# Designing a minibinder for dihydrodiol dehydrogenase 3-like isoform X4

Target sequence: MSQMRLFSLKMNDGHFMPMLGSGTSAPSKLAKGEVETAVKRAIDVGYRHIDSAYLYQNDEEIGRATQEKMADGTVKRDDIFYTTKVWGTFFRPELVQTGLQRSLRKLQLSYVDLCLIHYPIALKPGEDFFPRDTHGKIISDPVELCATWELHRSLLTTLPPQAMEKCKDAGLAKSIGVSNFNHEQLEKILNKPGLKHKPVCNQGEEEPPSSPAGSGPRSHRGKARANSGPGRPALPASAEGGGPGQELQ

Starting binder: MIRSWQVLENDEYVLIIFRNAFGGSLKIKIYRKDEDKEQMLAVLKQALEIAKKEYEMYKEEGLLDEEDIKAYENAIEKLKKVIEELER

Computed backbone of the complex, before any changes:
């Protein structure tokens, strides 16, 4: 009997996600050995959900750490829940699976347990995570050479959910979801004609502690919601906050 | 960027926040009136065991300053208290 279910939230697709996990986003200057060591330590102390992303550029370190812990018998593959995220430069339907497959190769996995759309903004395809024009502006959507608010919305309506469903159907991800979506963006996916698989979560929503003063009973049954996944990097409201690139809002 | 656990509670919920050495965080909100008390206890007990193991490991490696030690001890005590209250 798998111990993971005792500490897991059942998602809307019937799979189980451990509620306690380890984030893996690190500053680019951190030594590669430090990432690998931190992941091994997390598994040793009992974390079973590893939250990664293509953007973090440390999938090889994560893969080595988790392979070592499987090889030494600390965990089996079924004991570990891997989350990864597809970055905006892969949001064209024909590129989504390619992006996931790059992460899988580096992680040394045939599948991930959860694959997310990392952020609801498509970017110009290519090896540059934050493509910019000659004026330093972010280049969204490759059908338009300059970023405009209008094109970002149009691109969001045409892209990642369908290709993500193909990744799930191909067995590259057991579950699929989104991250950092607002309500309008999520409703567009949920109301899409022909939707085959609902997102299991919208990771990255944050609820500050409620005021303790006399709160009424909760009518919602939403404890341990799927969007309470393990730690993730915050993207700043402005470009000054510290991730690669500057203006993704 | 050493991170420590925070456990925040009020009459409505228990909120568990921890941040790893990378600045990432996990937030779990557990509502006291939730009818699934078995799962809630299981998650809290797992969080307690992880916090204790992590504290011991980092302390042995000399990676905790006085503020880190205080934060771990406070979070562990709060988790124990909440678990005891729910088991009553």
């Amino acid at each position: 009997m798998s111990q993971m279910r005792l500490f897991s939230l059942k998602m809307n697709d019937g799979h189980f996600m451990p509620m306690l996990g380890s984030g893996t986003s690190a500053p680019s200057k951190l030594a590669k050995g430090e990432v690998e060591t931190a992941v091994k330590r997390a598994i040793d102390v009992g974390y079973r959900h590893i939250d990664s992303a293509y953007l973090y550029q440390n999938d090889e370190e994560i893969g080595r750490a988790t392979q070592e812990k499987m090889a030494d018998g600390t965990v089996k593959r079924d004991d570990i829940f891997y989350t990864t995220k597809v970055w905006g430069t892969f949001f064209r339907p024909e590129l989504v699976q390619t992006g996931l497959q790059r992460s899988l190769r580096k992680l040394q996995l045939s599948y991930v347990d959860l694959c997310l759309i990392h952020y609801p903004i498509a970017l110009k395809p290519g090896e540059d995570f934050f493509p910019r024009d000659t004026h330093g502006k972010i280049i969204s959507d490759p059908v338009e050479l300059c970023a405009t608010w209008e094109l970002h919305r149009s691109l969001l309506t045409t892209l990642p959910p369908q290709a993500m469903e193909k990744c799930k159907d191909a067995g590259l991800a057991k579950s699929i979801g989104v991250s950092n979506f607002n309500h309008e963006q999520l409703e567009k996916i949920l109301n899409k004609p022909g939707l085959k698989h609902k997102p299991v979560c919208n990771q990255g929503e944050e609820e500050p502690p409620s005021s303790p003063a006399g709160s009424g009973p909760r009518s919602h049954r939403g404890k341990a919601r799927a969007n309470s996944g393990p730690g993730r990097p915050a993207l700043p409201a402005s470009a000054e906050g510290g991730g690669p690139g500057q203006e993704l809002q | 960027m050493i991170r420590s656990w925070q456990v925040l509670e009020n009459d409505e919920y228990v909120l568990i926040i921890f941040r790893n050495a990378f600045g990432g965080s996990l937030k779990i909100k557990i509502y006291r009136k939730d009818e699934d008390k078995e799962q809630m206890l299981a998650v809290l007990k797992q969080a307690l065991e992880i916090a204790k193991k992590e504290y011991e490991m980092y302390k042995e490696e000399g990676l905790l300053d006085e503020e880190d030690i205080k934060a771990y001890e406070n979070a562990i005590e709060k988790l124990k208290k909440v678990i005891e209250e729910l088991e009553r």

The structures and binding effects described here, however plausible, are computed rather than measured.

## Helix, sheet and loop

What does isoleucine in place of both Glu54 and Met57 do to binding? Very little, by prediction, so the starting binder remains the reference, meaning the best design so far. On the binder's helix, Ile54 rests against the target's Val45, which glutamate only grazed, but Ile57 loosens methionine's hold on target Arg41 and Val45. Gain and loss may cancel.

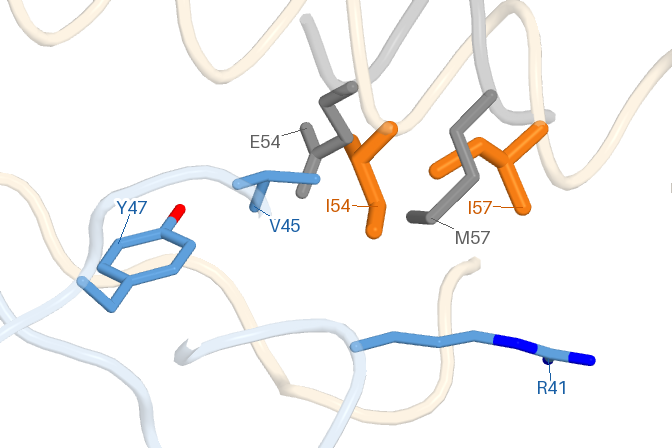
Isoleucines replace Glu54 and Met57 near Arg41, Val45 and Tyr47, with old side chains gray, new ones orange and target residues blue. The close-ups each come from a single predicted structure, whose polar contacts are dashed; only those that persist from model to model count as bonds in the text.

Is asparagine in place of Lys27 cause for concern? No, it seems to leave predicted binding alone. This third-strand lysine lies against target Glu206, while asparagine merely brushes target Lys223. The original contact appears dispensable.

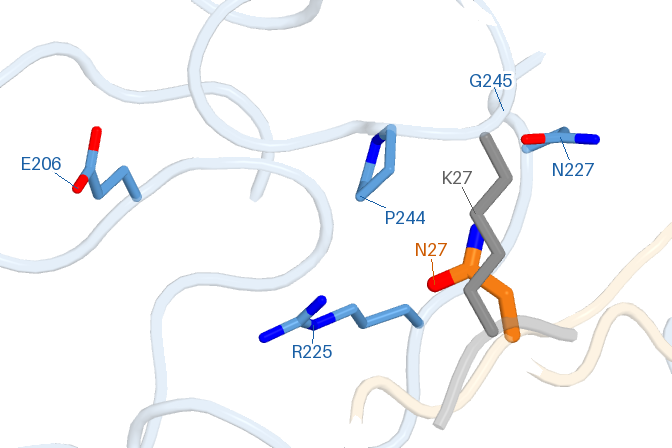
Asparagine replaces Lys27 near target Glu206, Arg225 and Asn227.

With tryptophan in place of Phe22, is the complex more or less stable? About equally stable, in the model. This loop phenylalanine touches target Thr24 and Ala38. Tryptophan keeps Ala38 and trades Thr24 for Ser25, Ala26, Pro27 and Leu30, but broader coverage brings no advantage.

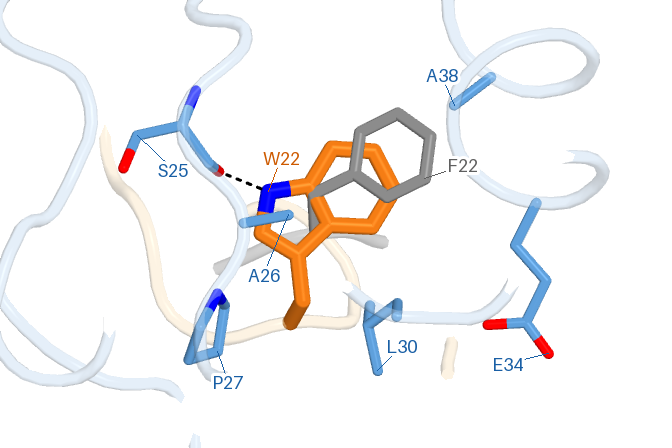
Tryptophan replaces Phe22 near target Ser25, Pro27, Leu30 and Ala38, with the old binder overlaid on the new pose.

Does tryptophan in place of Lys53 help the binder? No, predicted binding is far worse. Lysine reaches from the helix to target Val45, whereas the variant has no reliable placement on the target. A rigid double ring may not fit where a flexible chain does.

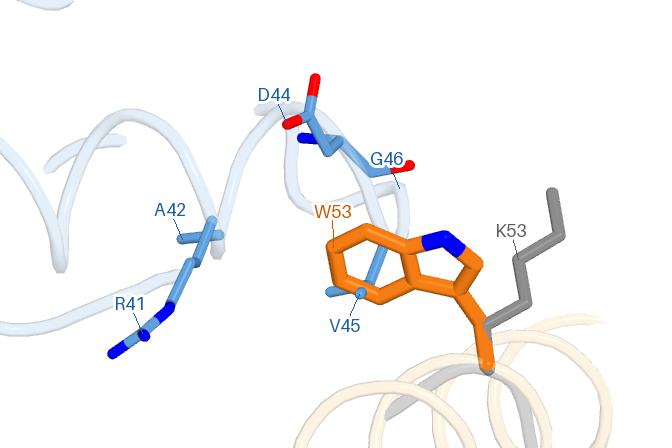
Tryptophan replaces Lys53 near target Asp44 and Val45, with the variant overlaid on the earlier pose.

## Around the target's Gly21 loop

How does arginine in place of Leu26 affect binding? It brings a large predicted improvement and becomes the reference. Leucine, on the third strand, touches target Leu20. Arginine instead forms a salt bridge with target Asp51 and lies against Ala237 and Ser238. Its length and positive charge suit that acidic partner. As the binder shifts, its Asn20, Val43 and Glu54 also gain packing.

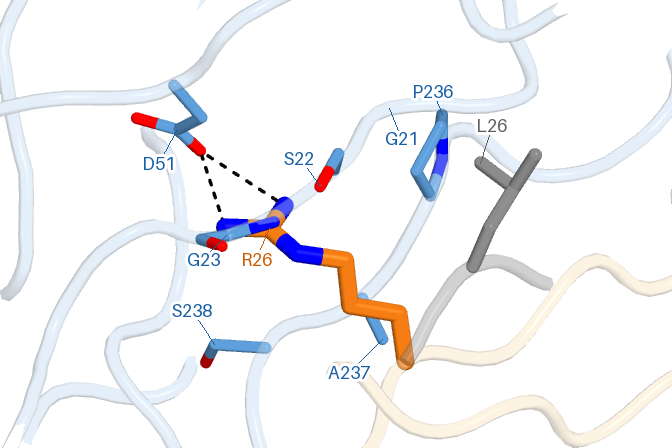
Arginine replaces Leu26 near target Asp51, Ala237 and Ser238.

Is tyrosine in place of Phe18 cause for concern? No, it is expected to enhance binding, and it is carried forward. The second-strand ring still sits against target Leu20 and Tyr47, while the added hydroxyl hydrogen-bonds to the backbone of target Gly21. Binder Asn20 also gains a hydrogen bond to target Ser22. Adding a polar link without sacrificing packing probably explains the benefit.

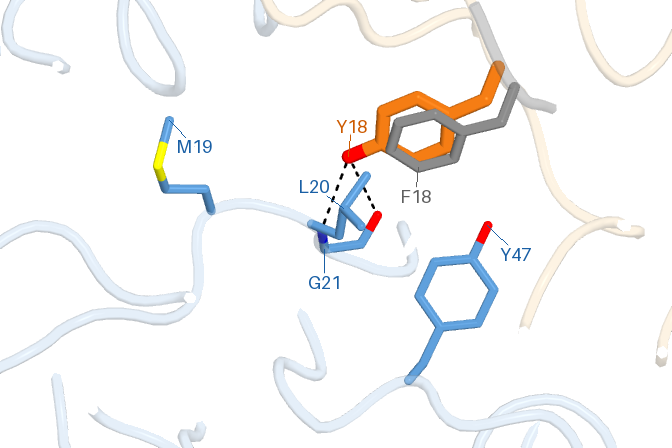
Tyrosine replaces Phe18 beside target Leu20, Gly21 and Tyr47.

With leucine in place of Phe22 and glycine in place of Ala42, is the complex more or less stable? More stable, by prediction, and both mutations join the reference. Leucine covers less than phenylalanine but keeps target Thr24, Val35 and Ala38. Glycine, in the helix, nearly gives up alanine's contact with target Leu6 and Phe7. Smaller residues may let the binder settle closer, since its Gly23 gains a backbone hydrogen bond with target Ser25. Neither mutation can be credited alone.

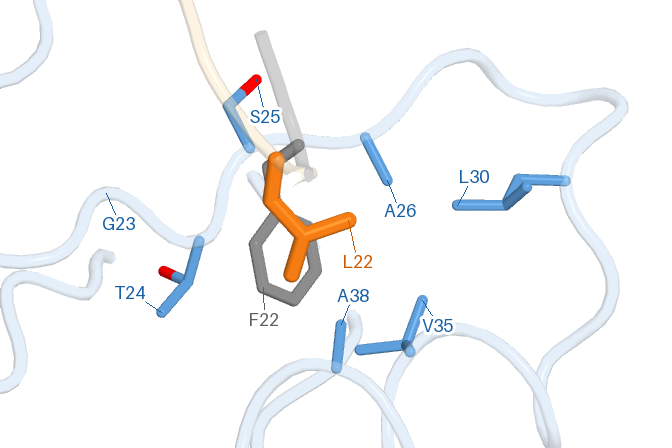
Leucine replaces Phe22 near target Thr24, Val35 and Ala38.

## The Phe7 patch and the margins

Does isoleucine in place of Gln46 help the binder? No, predicted binding is worse, and glutamine stays. Both lie against target Phe7 and Leu20 from the helix, but only glutamine's amide can hydrogen-bond to the backbone of target Gly46. A new bond from binder Gly24 to target Glu206 apparently fails to compensate.

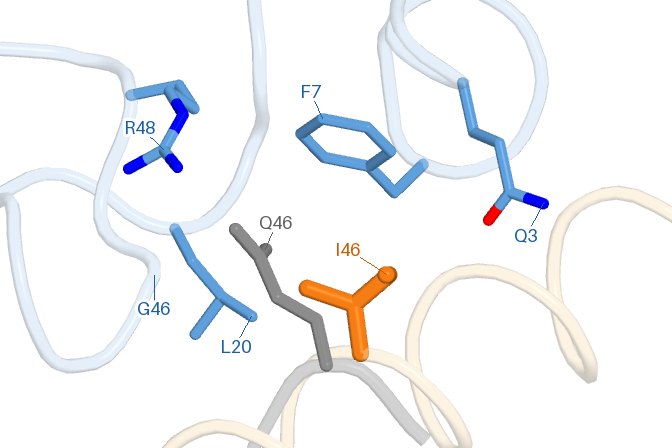
Isoleucine replaces Gln46 near target Phe7, Leu20 and Gly46.

What does tryptophan in place of Tyr31 do to binding? Essentially nothing, in the model. Neither ring makes lasting contact with the target from this third-strand position, so extra surface has little to offer.

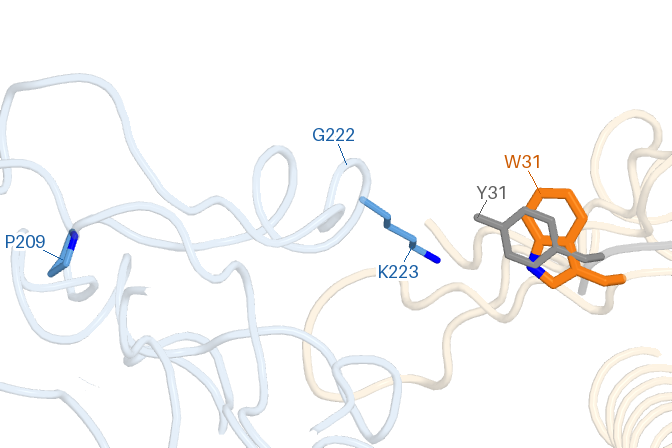
Tryptophan replaces Tyr31, shown with target Pro209, Gly222 and Lys223.

Is glutamine in place of Glu38 cause for concern? No, predicted binding holds about level. Either side chain only skims target Leu6 from the helix, so the charge seems unimportant here.

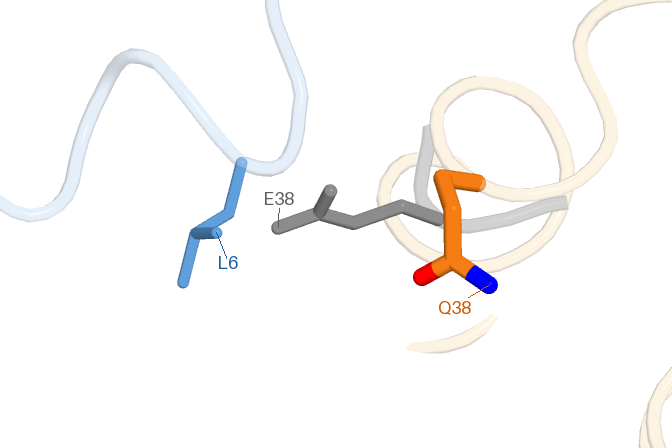
Glutamine replaces Glu38 near target Leu6.

With alanine in place of Leu22 and glutamate in place of Gln46, is the complex more or less stable? Much less stable, by prediction, with no dependable bound arrangement. Alanine may be too short for leucine's patch on target Thr24, Val35 and Ala38. Glutamate cannot donate a hydrogen bond to target Gly46 and would put charge beside Phe7 and Leu20. Either mutation could be responsible.

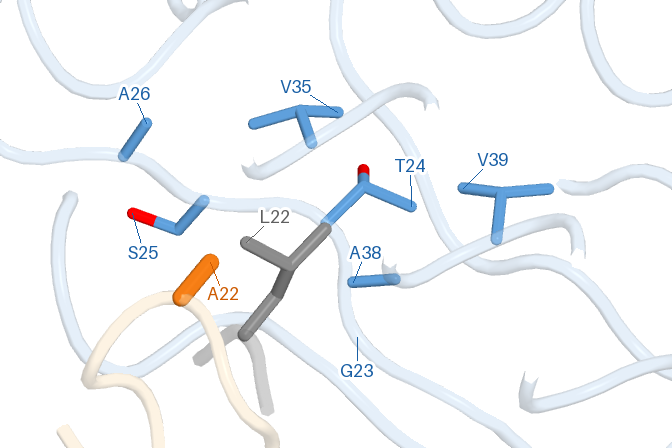
Alanine replaces Leu22 near target Thr24, Val35 and Ala38.

## The third strand and Asp51

Does isoleucine in place of Arg26 help the binder? No, it is predicted to bind far worse. Arginine lies along target Gly21 and pairs with Asp51, while the short, uncharged isoleucine only grazes target Gly21 and Gly23. Hydrogen bonds to target Ser25 and Gly46 also disappear, suggesting that arginine steadies the wider interface.

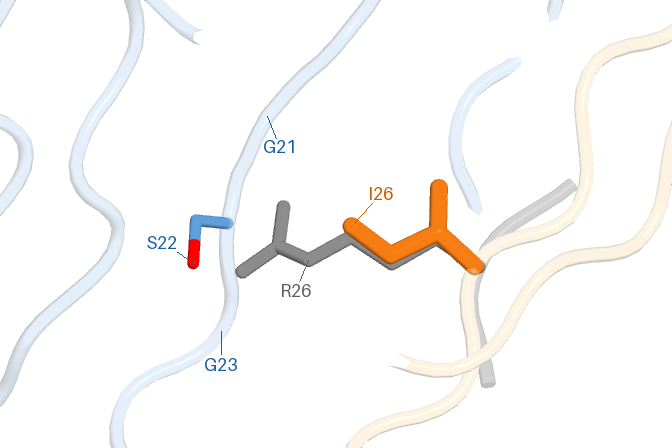
Isoleucine replaces Arg26 near target Gly21, Ser22 and Gly23, with the old binder overlaid on the new pose.

What do methionine in place of Arg26 and isoleucine in place of Val43 do to binding? They cause a steep predicted decline. Methionine is flexible but neutral, and the salt bridge vanishes along with hydrogen bonds to target Ser22 and Ser25. Ile43 keeps valine's contacts from the helix to target Phe7 and Met19. Position 26 is the likelier cause, though this step does not separate them.

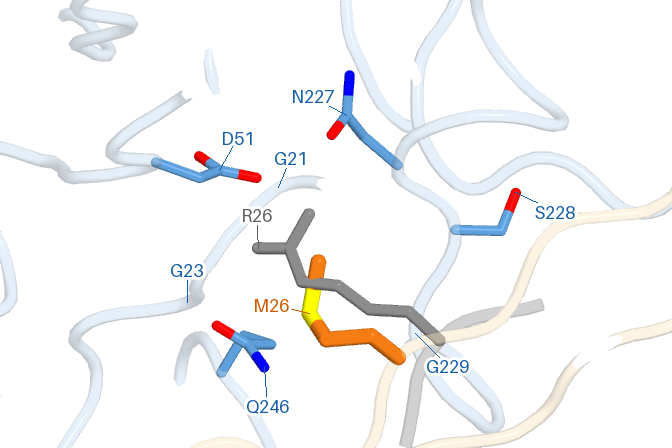
Methionine replaces Arg26 near target Gly21, Gly23 and Asp51.

Is leucine in place of Arg26 cause for concern? Yes, binding is predicted to worsen sharply. Restoring the starting residue leaves this position without lasting target contact, and the bonds to target Ser22 and Ser25 go again. The other retained mutations apparently cannot make up for the missing charge pair.

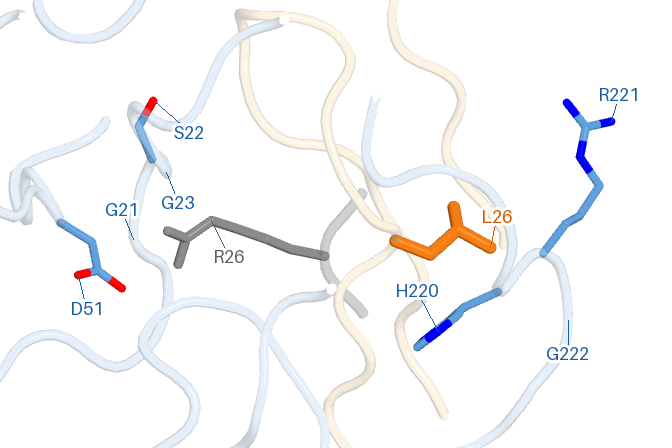
Leucine replaces Arg26, shown with target Gly21, Ser22 and Asp51.

With valine in place of Lys29 and methionine in place of Glu38, is the complex more or less stable? Far less stable, in the model. Valine gives up lysine's contact with target Pro209 and just brushes Met19 and Leu20, while methionine loses glutamate's faint touch on Leu6. Binder Lys27 gains a salt bridge to Asp51, but Arg26 leaves target Gly21, and the bonds to Ser22 and Ser25 break. This rearrangement may explain the drop, though neither mutation is tested alone.

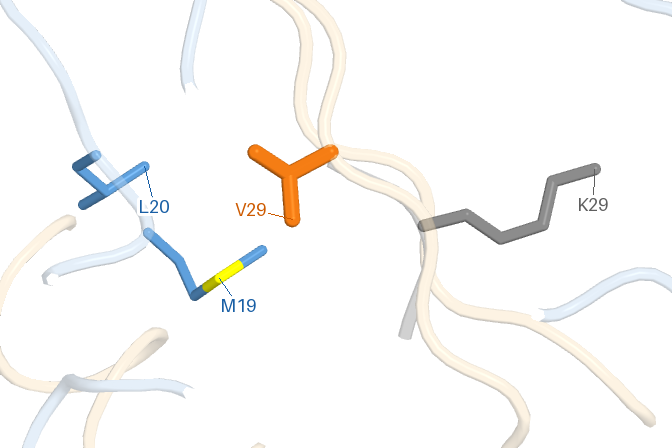
Valine replaces Lys29 near target Met19 and Leu20, with the old binder overlaid on the new pose.

## The helix beside Arg41

Does histidine in place of Met57 help the binder? No, predicted binding stays about the same, and the reference stands. Methionine rests on target Arg41 and Val45, whereas histidine hardly reaches Val45. This packing seems to contribute little.

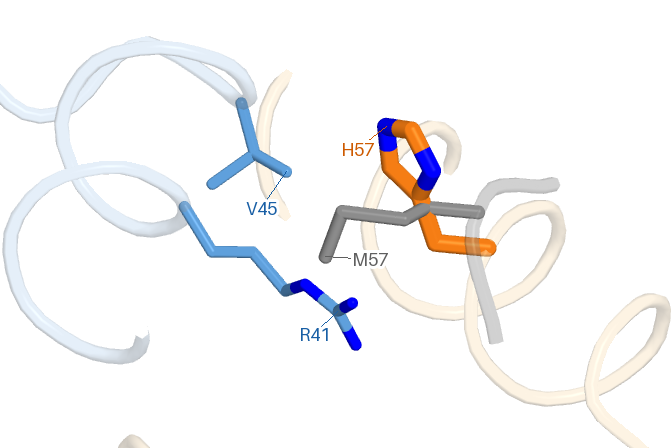
Histidine replaces Met57 near target Arg41 and Val45.

## What the target wants

The best design carries Tyr18, Leu22, Arg26 and Gly42. It is predicted to bind far better than the starting binder, with a confidently modelled interface.

Final binder: MIRSWQVLENDEYVLIIYRNALGGSRKIKIYRKDEDKEQMLGVLKQALEIAKKEYEMYKEEGLLDEEDIKAYENAIEKLKKVIEELER

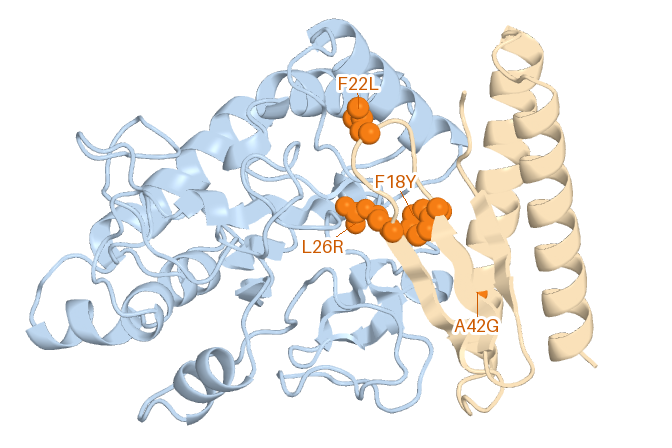
The final complex shows the target in pale blue, the binder in pale orange and the changed side chains as orange spheres.

Above all, the predictions favor a long, positive side chain at binder position 26, with arginine pairing with target Asp51. They also favor residues that combine packing with a hydrogen bond to the target's backbone: Tyr18 for Gly21 and Gln46 for Gly46. A medium hydrophobic residue at 22, alongside Gly42, suits the target's Thr24, Val35 and Ala38.

Binder Ile28, Val43 and Ile50 provide nonpolar packing across target Phe7, Met19, Leu20, Val45 and Tyr47. Asn20, Gln39 and Glu61 add polar links to target Ser22, Ser8 and Arg41, although none of these binder residues is varied successfully or unsuccessfully on its own. Positions 27, 31 and 57 tolerate the replacements tried, as does 38 with glutamine.

The predictions argue against hydrophobic replacements for Arg26, isoleucine at 46 and tryptophan at 53, and against pairing Ala22 with Glu46 or Val29 with Met38.